The target was a glycosyltransferase from Acidithiobacillus ferrooxidans.

Target sequence: MTASIIVPCHNESGSLQTLYTRVRAVMDEAGEPWEMICVNDGSGDDTLLQLIALHHQDRRVRVIDLSRNFGKEAALTAGLDAAQGEAAIPLD

Starting minibinder sequence: MVKRELVEVSDGVYKLTVSVSANGERRPIEFLIEVIRPGMRFIELSSESAEGISDELYDAALEAFEEFIESDEYREFMERYR

Computed backbone of the complex, before any changes:
């Protein structure tokens, strides 16, 4: 496993599928192993459910749930700390 | 209706089982919740428990999961690992 894509998510239910599709296309074309660590940062909409659905669809998507909204930088840090890849790529 | 059970299966790792029904079938669907550190946990849907389920059973499992994350039980769980 060589690349970890870190995605902070707060109230992103409308955009997650599109983002996932783009990440998959780029990373699969690059041909290296990858994971996508999505960090649910205390969302009030169905973001966490959408993340679980993506995880079910593709096990390379991993889901971290935070106890409350800590803010984007803290969510990125949580994902970076959990990353198992040799390179970590935060997405904003 | 009590459809769910949350059990610690090893230190900091919990299994949430939701018993769901659709189209005359009933399945136990399992989620794993791994506490990484205070305030932070991985959540996984067990692919084995969800193998071959219909879209309707999957939707029921997600609804049950949503009820859990909005419940006092999950809130108390999060407070324990705050």
């Amino acid at each position: 496993m060589t690349a970890s894509i870190i995605v902070p998510c707060h109230n992103e239910s409308g955009s997650l599928q599109t983002l996932y599709t783009r990440v998959r296309a780029v990373m699969d074309e690059a041909g290296e192993p990858w994971e996508m660590i999505c960090v649910n940062d205390g969302s009030g909409d169905d973001t966490l459910l959408q993340l679980i659905a993506l995880h079910h669809q593709d096990r390379r998507v991993r889901v971290i749930d935070l106890s409350r909204n800590f803010g984007k930088e803290a969510a990125l840090t949580a994902g970076l700390d959990a990353a198992q890849g040799e390179a970590a790529i935060p997405l904003d | 209706m009590v459809k769910r059970e949350l059990v610690e299966v090893s230190d900091g790792v919990y299994k949430l089982t939701v018993s769901v029904s659709a189209n005359g079938e009933r399945r136990p669907i399992e989620f794993l919740i791994e506490v990484i550190r205070p305030g932070m946990r991985f959540i996984e849907l067990s692919s084995e428990s969800a193998e071959g389920i219909s879209d309707e059973l999957y939707d029921a499992a997600l609804e049950a999961f949503e009820e859990f994350i909005e419940s006092d039980e999950y809130r108390e769980f999060m407070e324990r690992y705050r």

All structures and binding effects described here were computed, and none was measured.

## Variant 1: R41K

R41K, in binder strand 4, greatly underperformed the starting design in silico, which remained the baseline. Lysine kept arginine's backbone hydrogen bonds and salt bridge to target Asp65 but lost the hydrogen bond to target Ser67, and binder Tyr74 released Asp65. A single amine may be unable to span the partners that a broad guanidinium group reaches.

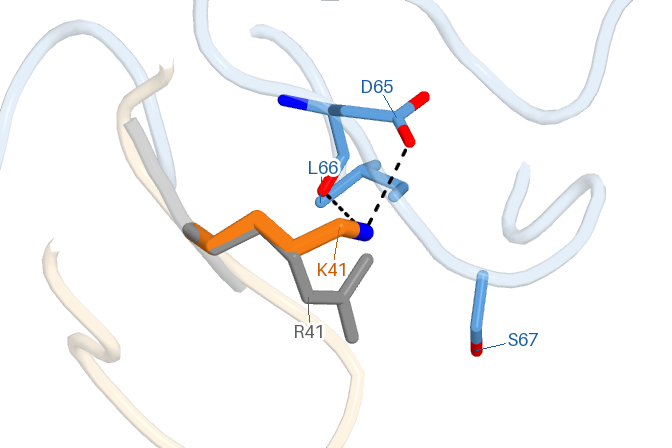
R41K is shown with the old side chain in gray, the new one in orange, and target Asp65, Leu66 and Ser67 in blue. In every panel, a dashed line is a polar contact in that particular model; the description keeps to bonds found in a majority of the models.

## Variant 2: M40A

Predicted affinity increased with M40A in strand 4, and this variant became the baseline. Methionine had rested against target Ile64, Leu66 and Ala78, whereas alanine only grazed the surface. Binder Arg37 now reached Ala78, suggesting that the smaller residue let its neighbors settle more favorably.

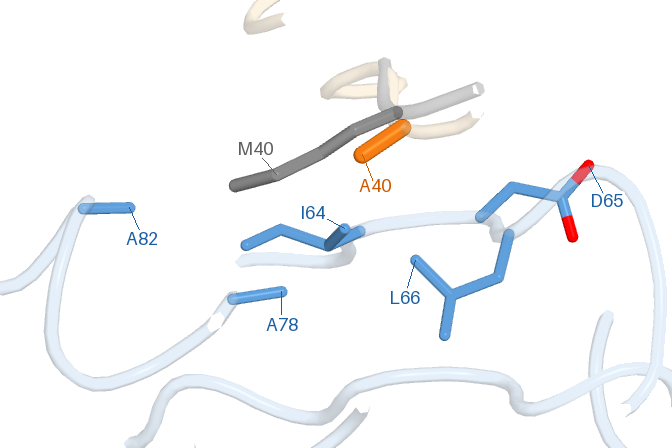
M40A is shown with target Ile64, Leu66 and Ala78.

## Variant 3: A40N

A40N, at the same position, was predicted to be severely damaging and was dropped. Asparagine pressed against target Leu66, and binder Arg37 lost its contact with target Ala78. A polar amide probably suited this nonpolar patch poorly.

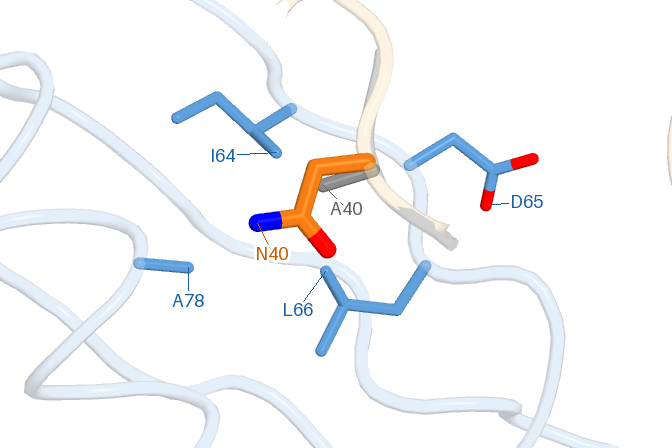
A40N appears beside target Ile64, Leu66 and Ala78.

## Variant 4: Y74E

The helix 2 swap Y74E decreased predicted affinity and was not kept. Tyrosine had hydrogen-bonded to target Asp65, while glutamate found no lasting partner, and binder Arg41 lost hydrogen bonds to target Ser67 and the Asp65 backbone. Negative charge near an aspartate may have unsettled this network.

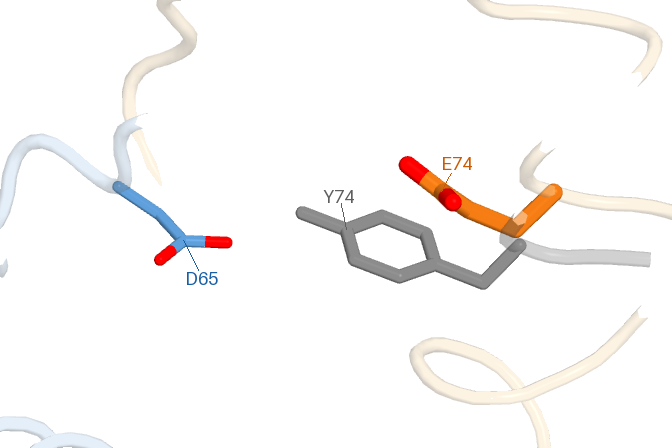
Y74E is drawn with target Asp65.

## Variant 5: I43W, Y74R and M78R

Combining I43W in strand 4 with Y74R and M78R in helix 2 sharply decreased predicted affinity, leaving the baseline unchanged. Tryptophan retained isoleucine's contacts with target Ile52, Val63 and Asp65. Binder Arg74 replaced a hydrogen bond to Asp65 with a salt bridge, and binder Arg78 added a hydrogen bond to the target Ser67 backbone. Contacts with target His55 and Leu48 were lost elsewhere, but no single swap could be blamed.

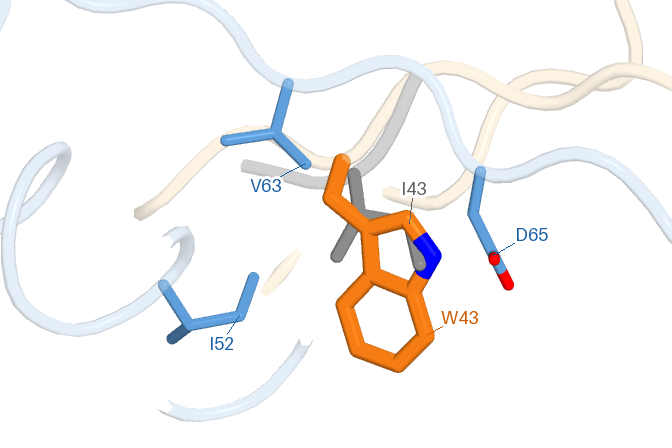
I43W is shown with target Ile52, Val63 and Asp65.

## Variant 6: F42I

F42I in strand 4 was predicted to be tolerated, without replacing the baseline. Phenylalanine had touched target Arg62, Ile64 and Ala82, and isoleucine kept only Ala82, so the ring's wider reach appeared dispensable.

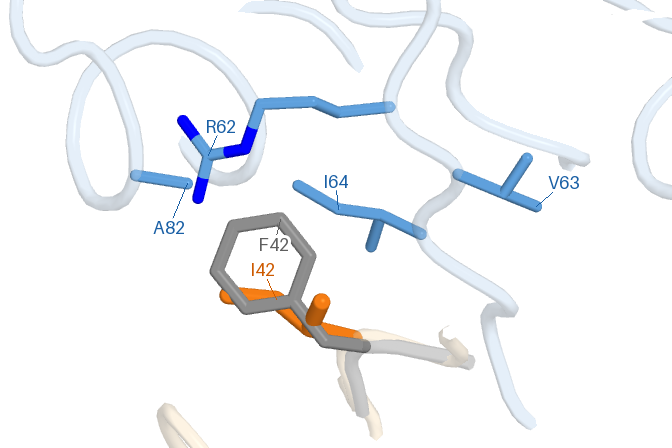
F42I appears with target Arg62, Ile64 and Ala82.

## Variant 7: R37D

The strand 3 charge reversal R37D underperformed in silico and was discarded. Arginine had lain against target Ala78 and formed a salt bridge with target Asp81. Aspartate did neither, plausibly because like charges repel. Binder Arg41 also lost its salt bridge to target Asp65 and its hydrogen bond to target Ser67.

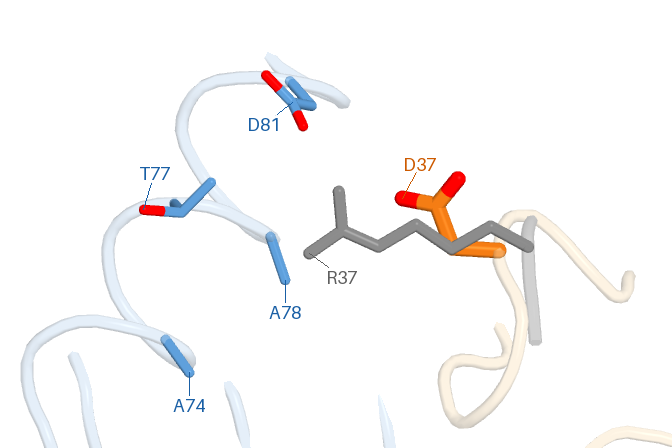
R37D is drawn with target Ala78 and Asp81.

## Variant 8: E66F

Predicted affinity decreased steeply with E66F in helix 1, which was not retained. Both side chains contacted target Leu49, but the adjacent binder Phe65 now lost its hold on that leucine. The rings may have competed for space, although the contacts did not fully explain so large an effect.

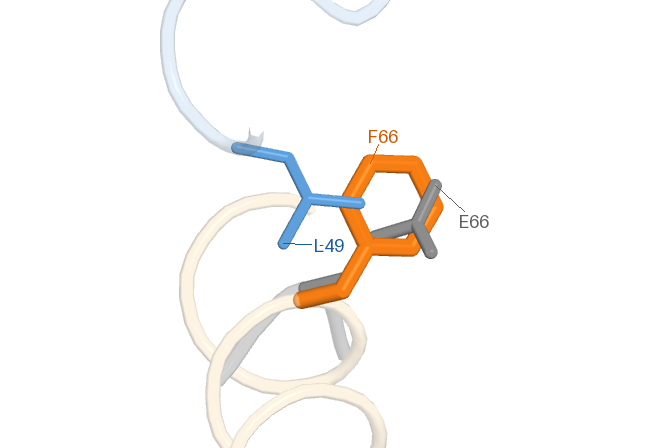
E66F is shown beside target Leu49.

## Variant 9: I43L

I43L in strand 4 left predicted affinity about the same, and the baseline stood. Leucine preserved backbone pairing with target Val63 but lost target Ile52, while binder Phe65 withdrew from target Leu48 and Leu49. New binder contacts with target His56 and Arg62 may have compensated.

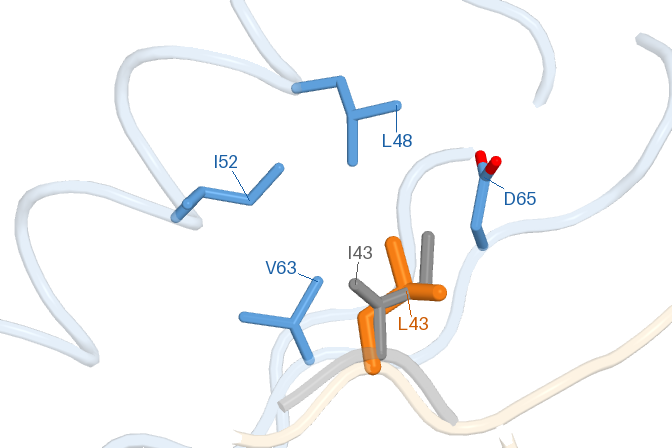
I43L appears with target Ile52, Val63 and Asp65.

## Variant 10: R41L

R41L in strand 4 was predicted to be highly damaging and was dropped. Only main-chain pairing with target Asp65 survived. Leucine can supply neither a salt bridge to Asp65 nor a side-chain hydrogen bond to target Ser67, which likely contributed.

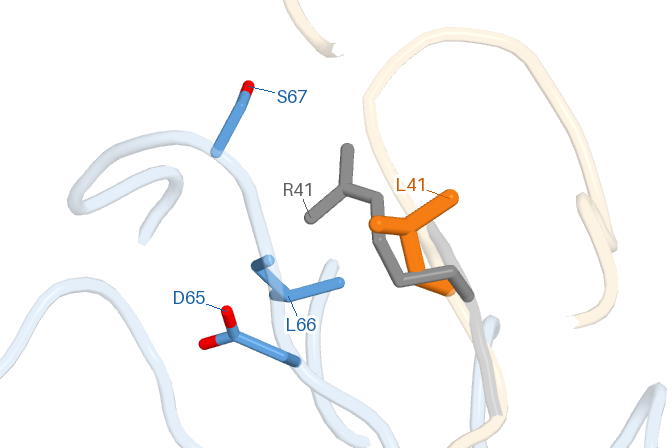
R41L is drawn with target Asp65, Leu66 and Ser67.

## Variant 11: Y58F

With Y58F in helix 1, the design outperformed the baseline in silico and replaced it. The ring stayed against target His56 and, without its hydroxyl, also reached target Ala53. Binder Ile43, Ile53 and Leu62 gained contacts with target Leu48, His56 and Leu49, respectively, suggesting a closer nonpolar fit along this target helix.

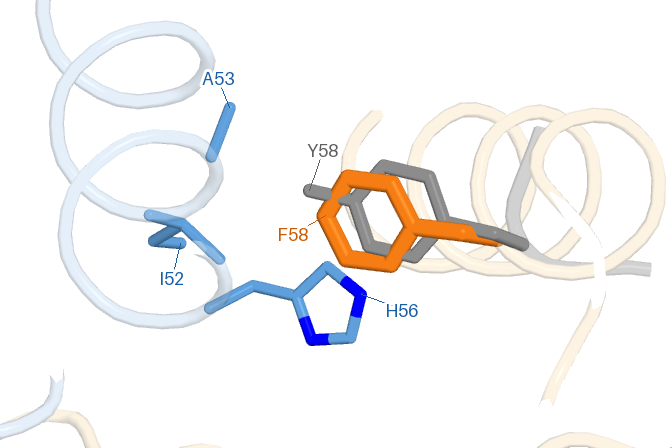
Y58F is shown with target Ile52, Ala53 and His56.

## Variant 12: R41K, F65G and E66Y

R41K in strand 4, together with F65G and E66Y in helix 1, greatly underperformed in silico, and none was kept. Lysine again missed target Ser67. Glycine gave up phenylalanine's contacts with target Leu48 and Leu49, although binder Tyr66 touched both. Glycine also tends to destabilize helices, but R41K alone had already been very costly, so the other swaps' share was unclear.

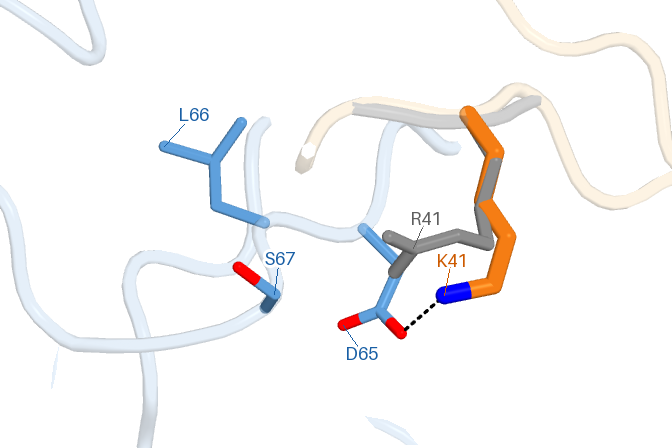
R41K appears beside target Asp65, Leu66 and Ser67.

## Variant 13: R41I

R41I in strand 4 decreased predicted affinity and was set aside. Isoleucine kept the backbone pairing and leaned against target Asp65, but arginine's polar side-chain bonds vanished, and binder Ile43 lost target Leu48 and Ile52. Nonpolar contact seemed a poor substitute beside a carboxylate.

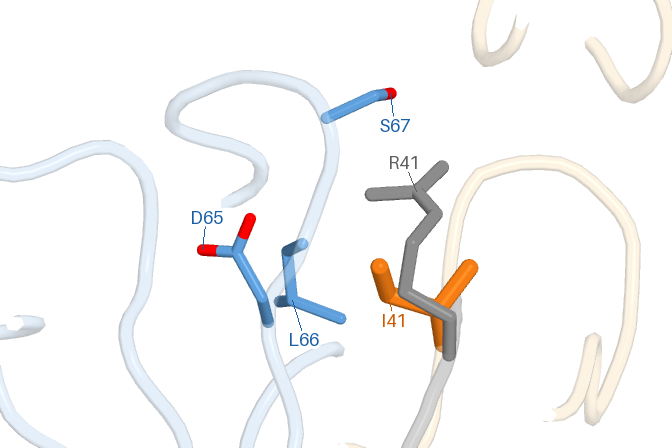
R41I is drawn with target Asp65, Leu66 and Ser67.

## Variant 14: R41A, F58L and M78L

The combination of R41A in strand 4, F58L in helix 1 and M78L in helix 2 was predicted to be damaging and was not adopted. Alanine retained only backbone pairing with target Asp65. Binder Leu58 lost target Ala53 and scarcely reached target His56, while binder Leu78 maintained methionine's contact with target Ser67. Either of the first two swaps could plausibly have contributed, but their effects were not separated.

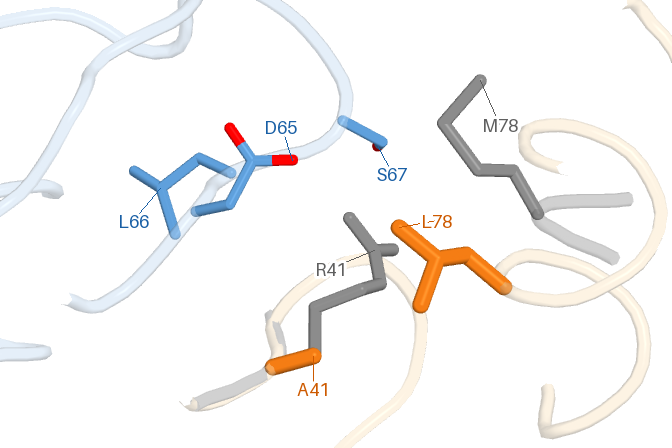
R41A and M78L are shown with target Asp65, Leu66 and Ser67.

## Variant 15: I69K

Predicted affinity was essentially unchanged by I69K in helix 1, so the baseline remained. Where isoleucine had only brushed target Leu48, lysine lay against it and formed a salt bridge with target Asp65. Binder Arg41 lost its own bridge to Asp65, suggesting that one ion pair merely replaced another.

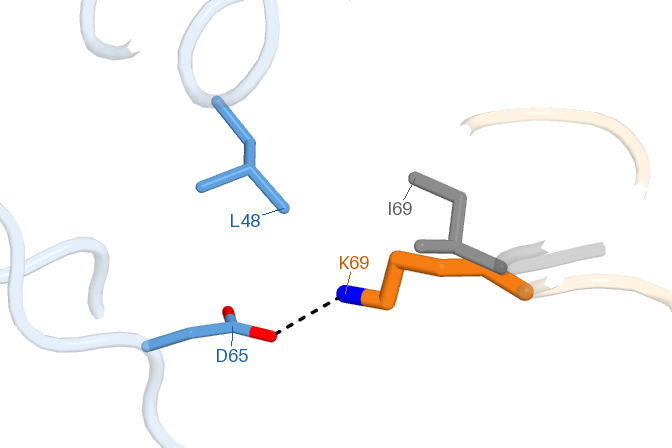
I69K appears with target Leu48 and Asp65.

## Variant 16: R41N, F42L and M78I

R41N and F42L in strand 4, with M78I in helix 2, were predicted to be tolerated but were not carried forward. Asparagine kept only backbone pairing with target Asp65, leucine loosened phenylalanine's contacts with target Arg62 and Ile64, and isoleucine still touched target Ser67. The contacts did not explain why losing binder Arg41 carried no net penalty here.

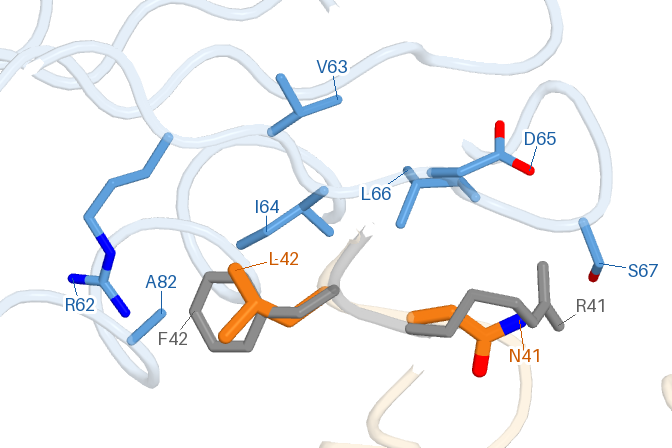
R41N and F42L are drawn with target Arg62, Ile64, Asp65 and Ser67.

## Variant 17: D11P

The loop swap D11P performed on a par with the baseline in silico and was not retained. Neither residue made lasting contact with the target, consistent with a site outside the interface.

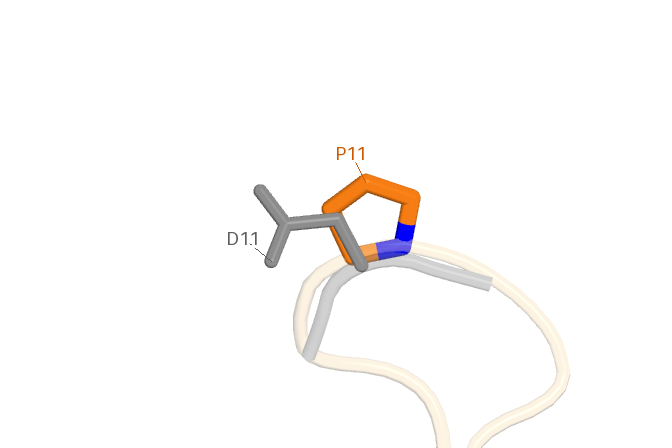
D11P is shown with no target residue near enough to draw.

## Variant 18: V18L, F42L and E66K

Together, V18L in strand 2, F42L in strand 4 and E66K in helix 1 were predicted to be advantageous and gave a new baseline. Binder position 18 stayed off the interface, binder Leu42 only skimmed the target strand, and lysine preserved glutamate's contact with target Leu49. Binder Phe31, Arg37 and Ser47 gained packing against target Ile52, Asp81 and Arg59, respectively, while binder Ile43 and Ile53 lost contacts. The gain may have reflected a shift in fit and could not be assigned to one swap.

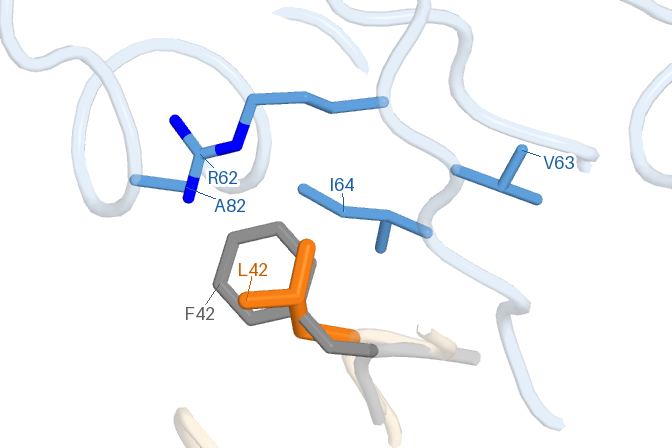
F42L appears with target Arg62, Val63, Ile64 and Ala82.

## Final design

Variant 18 was the best overall. It carried V18L, M40A, F42L, Y58F and E66K, far outperformed the starting design in silico, and had a confidently predicted interface.

Final sequence: MVKRELVEVSDGVYKLTLSVSANGERRPIEFLIEVIRPGARLIELSSESAEGISDELFDAALEAFKEFIESDEYREFMERYR

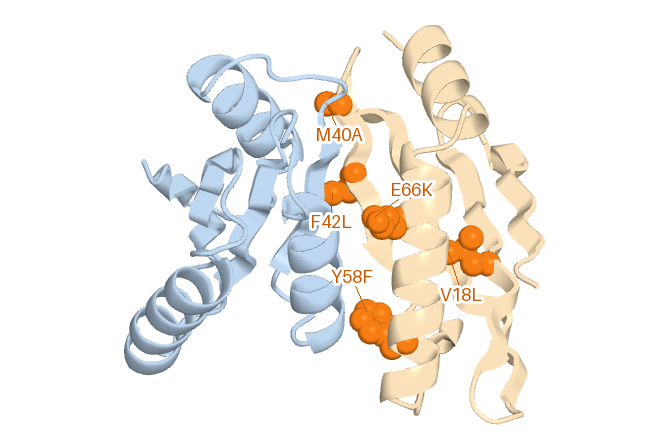
The final complex is shown with the target in pale blue, the binder in pale orange, and side chains that differ from the start as orange spheres.

## What the target wants from a binder

The predictions favored a binder strand paired with the target's own, through backbone hydrogen bonds from binder Gly39, Arg41 and Ile43 to target Ser67, Asp65 and Val63. Around it, they favored donors and positive charge facing the aspartates: binder Arg41 and Tyr74 at target Asp65, and binder Arg37 at target Asp81. Every single swap of Arg41 lowered predicted affinity, although asparagine was tolerated in one combination.

Along the target helix spanning Leu48 to His56, the favored surface was largely nonpolar, supplied by binder Phe31, Ile43, Leu45, Phe58, Leu62 and Phe65, with phenylalanine preferred to tyrosine at position 58. Binder position 40 did best with a small alanine, and position 42 did not need a ring.

The predictions argued against acidic residues at binder positions 37 and 74, asparagine at 40, lysine or aliphatic residues at 41, and phenylalanine at 66. More contact from a given side chain did not reliably mean higher predicted affinity, so each swap was best judged together with its effects on neighboring residues.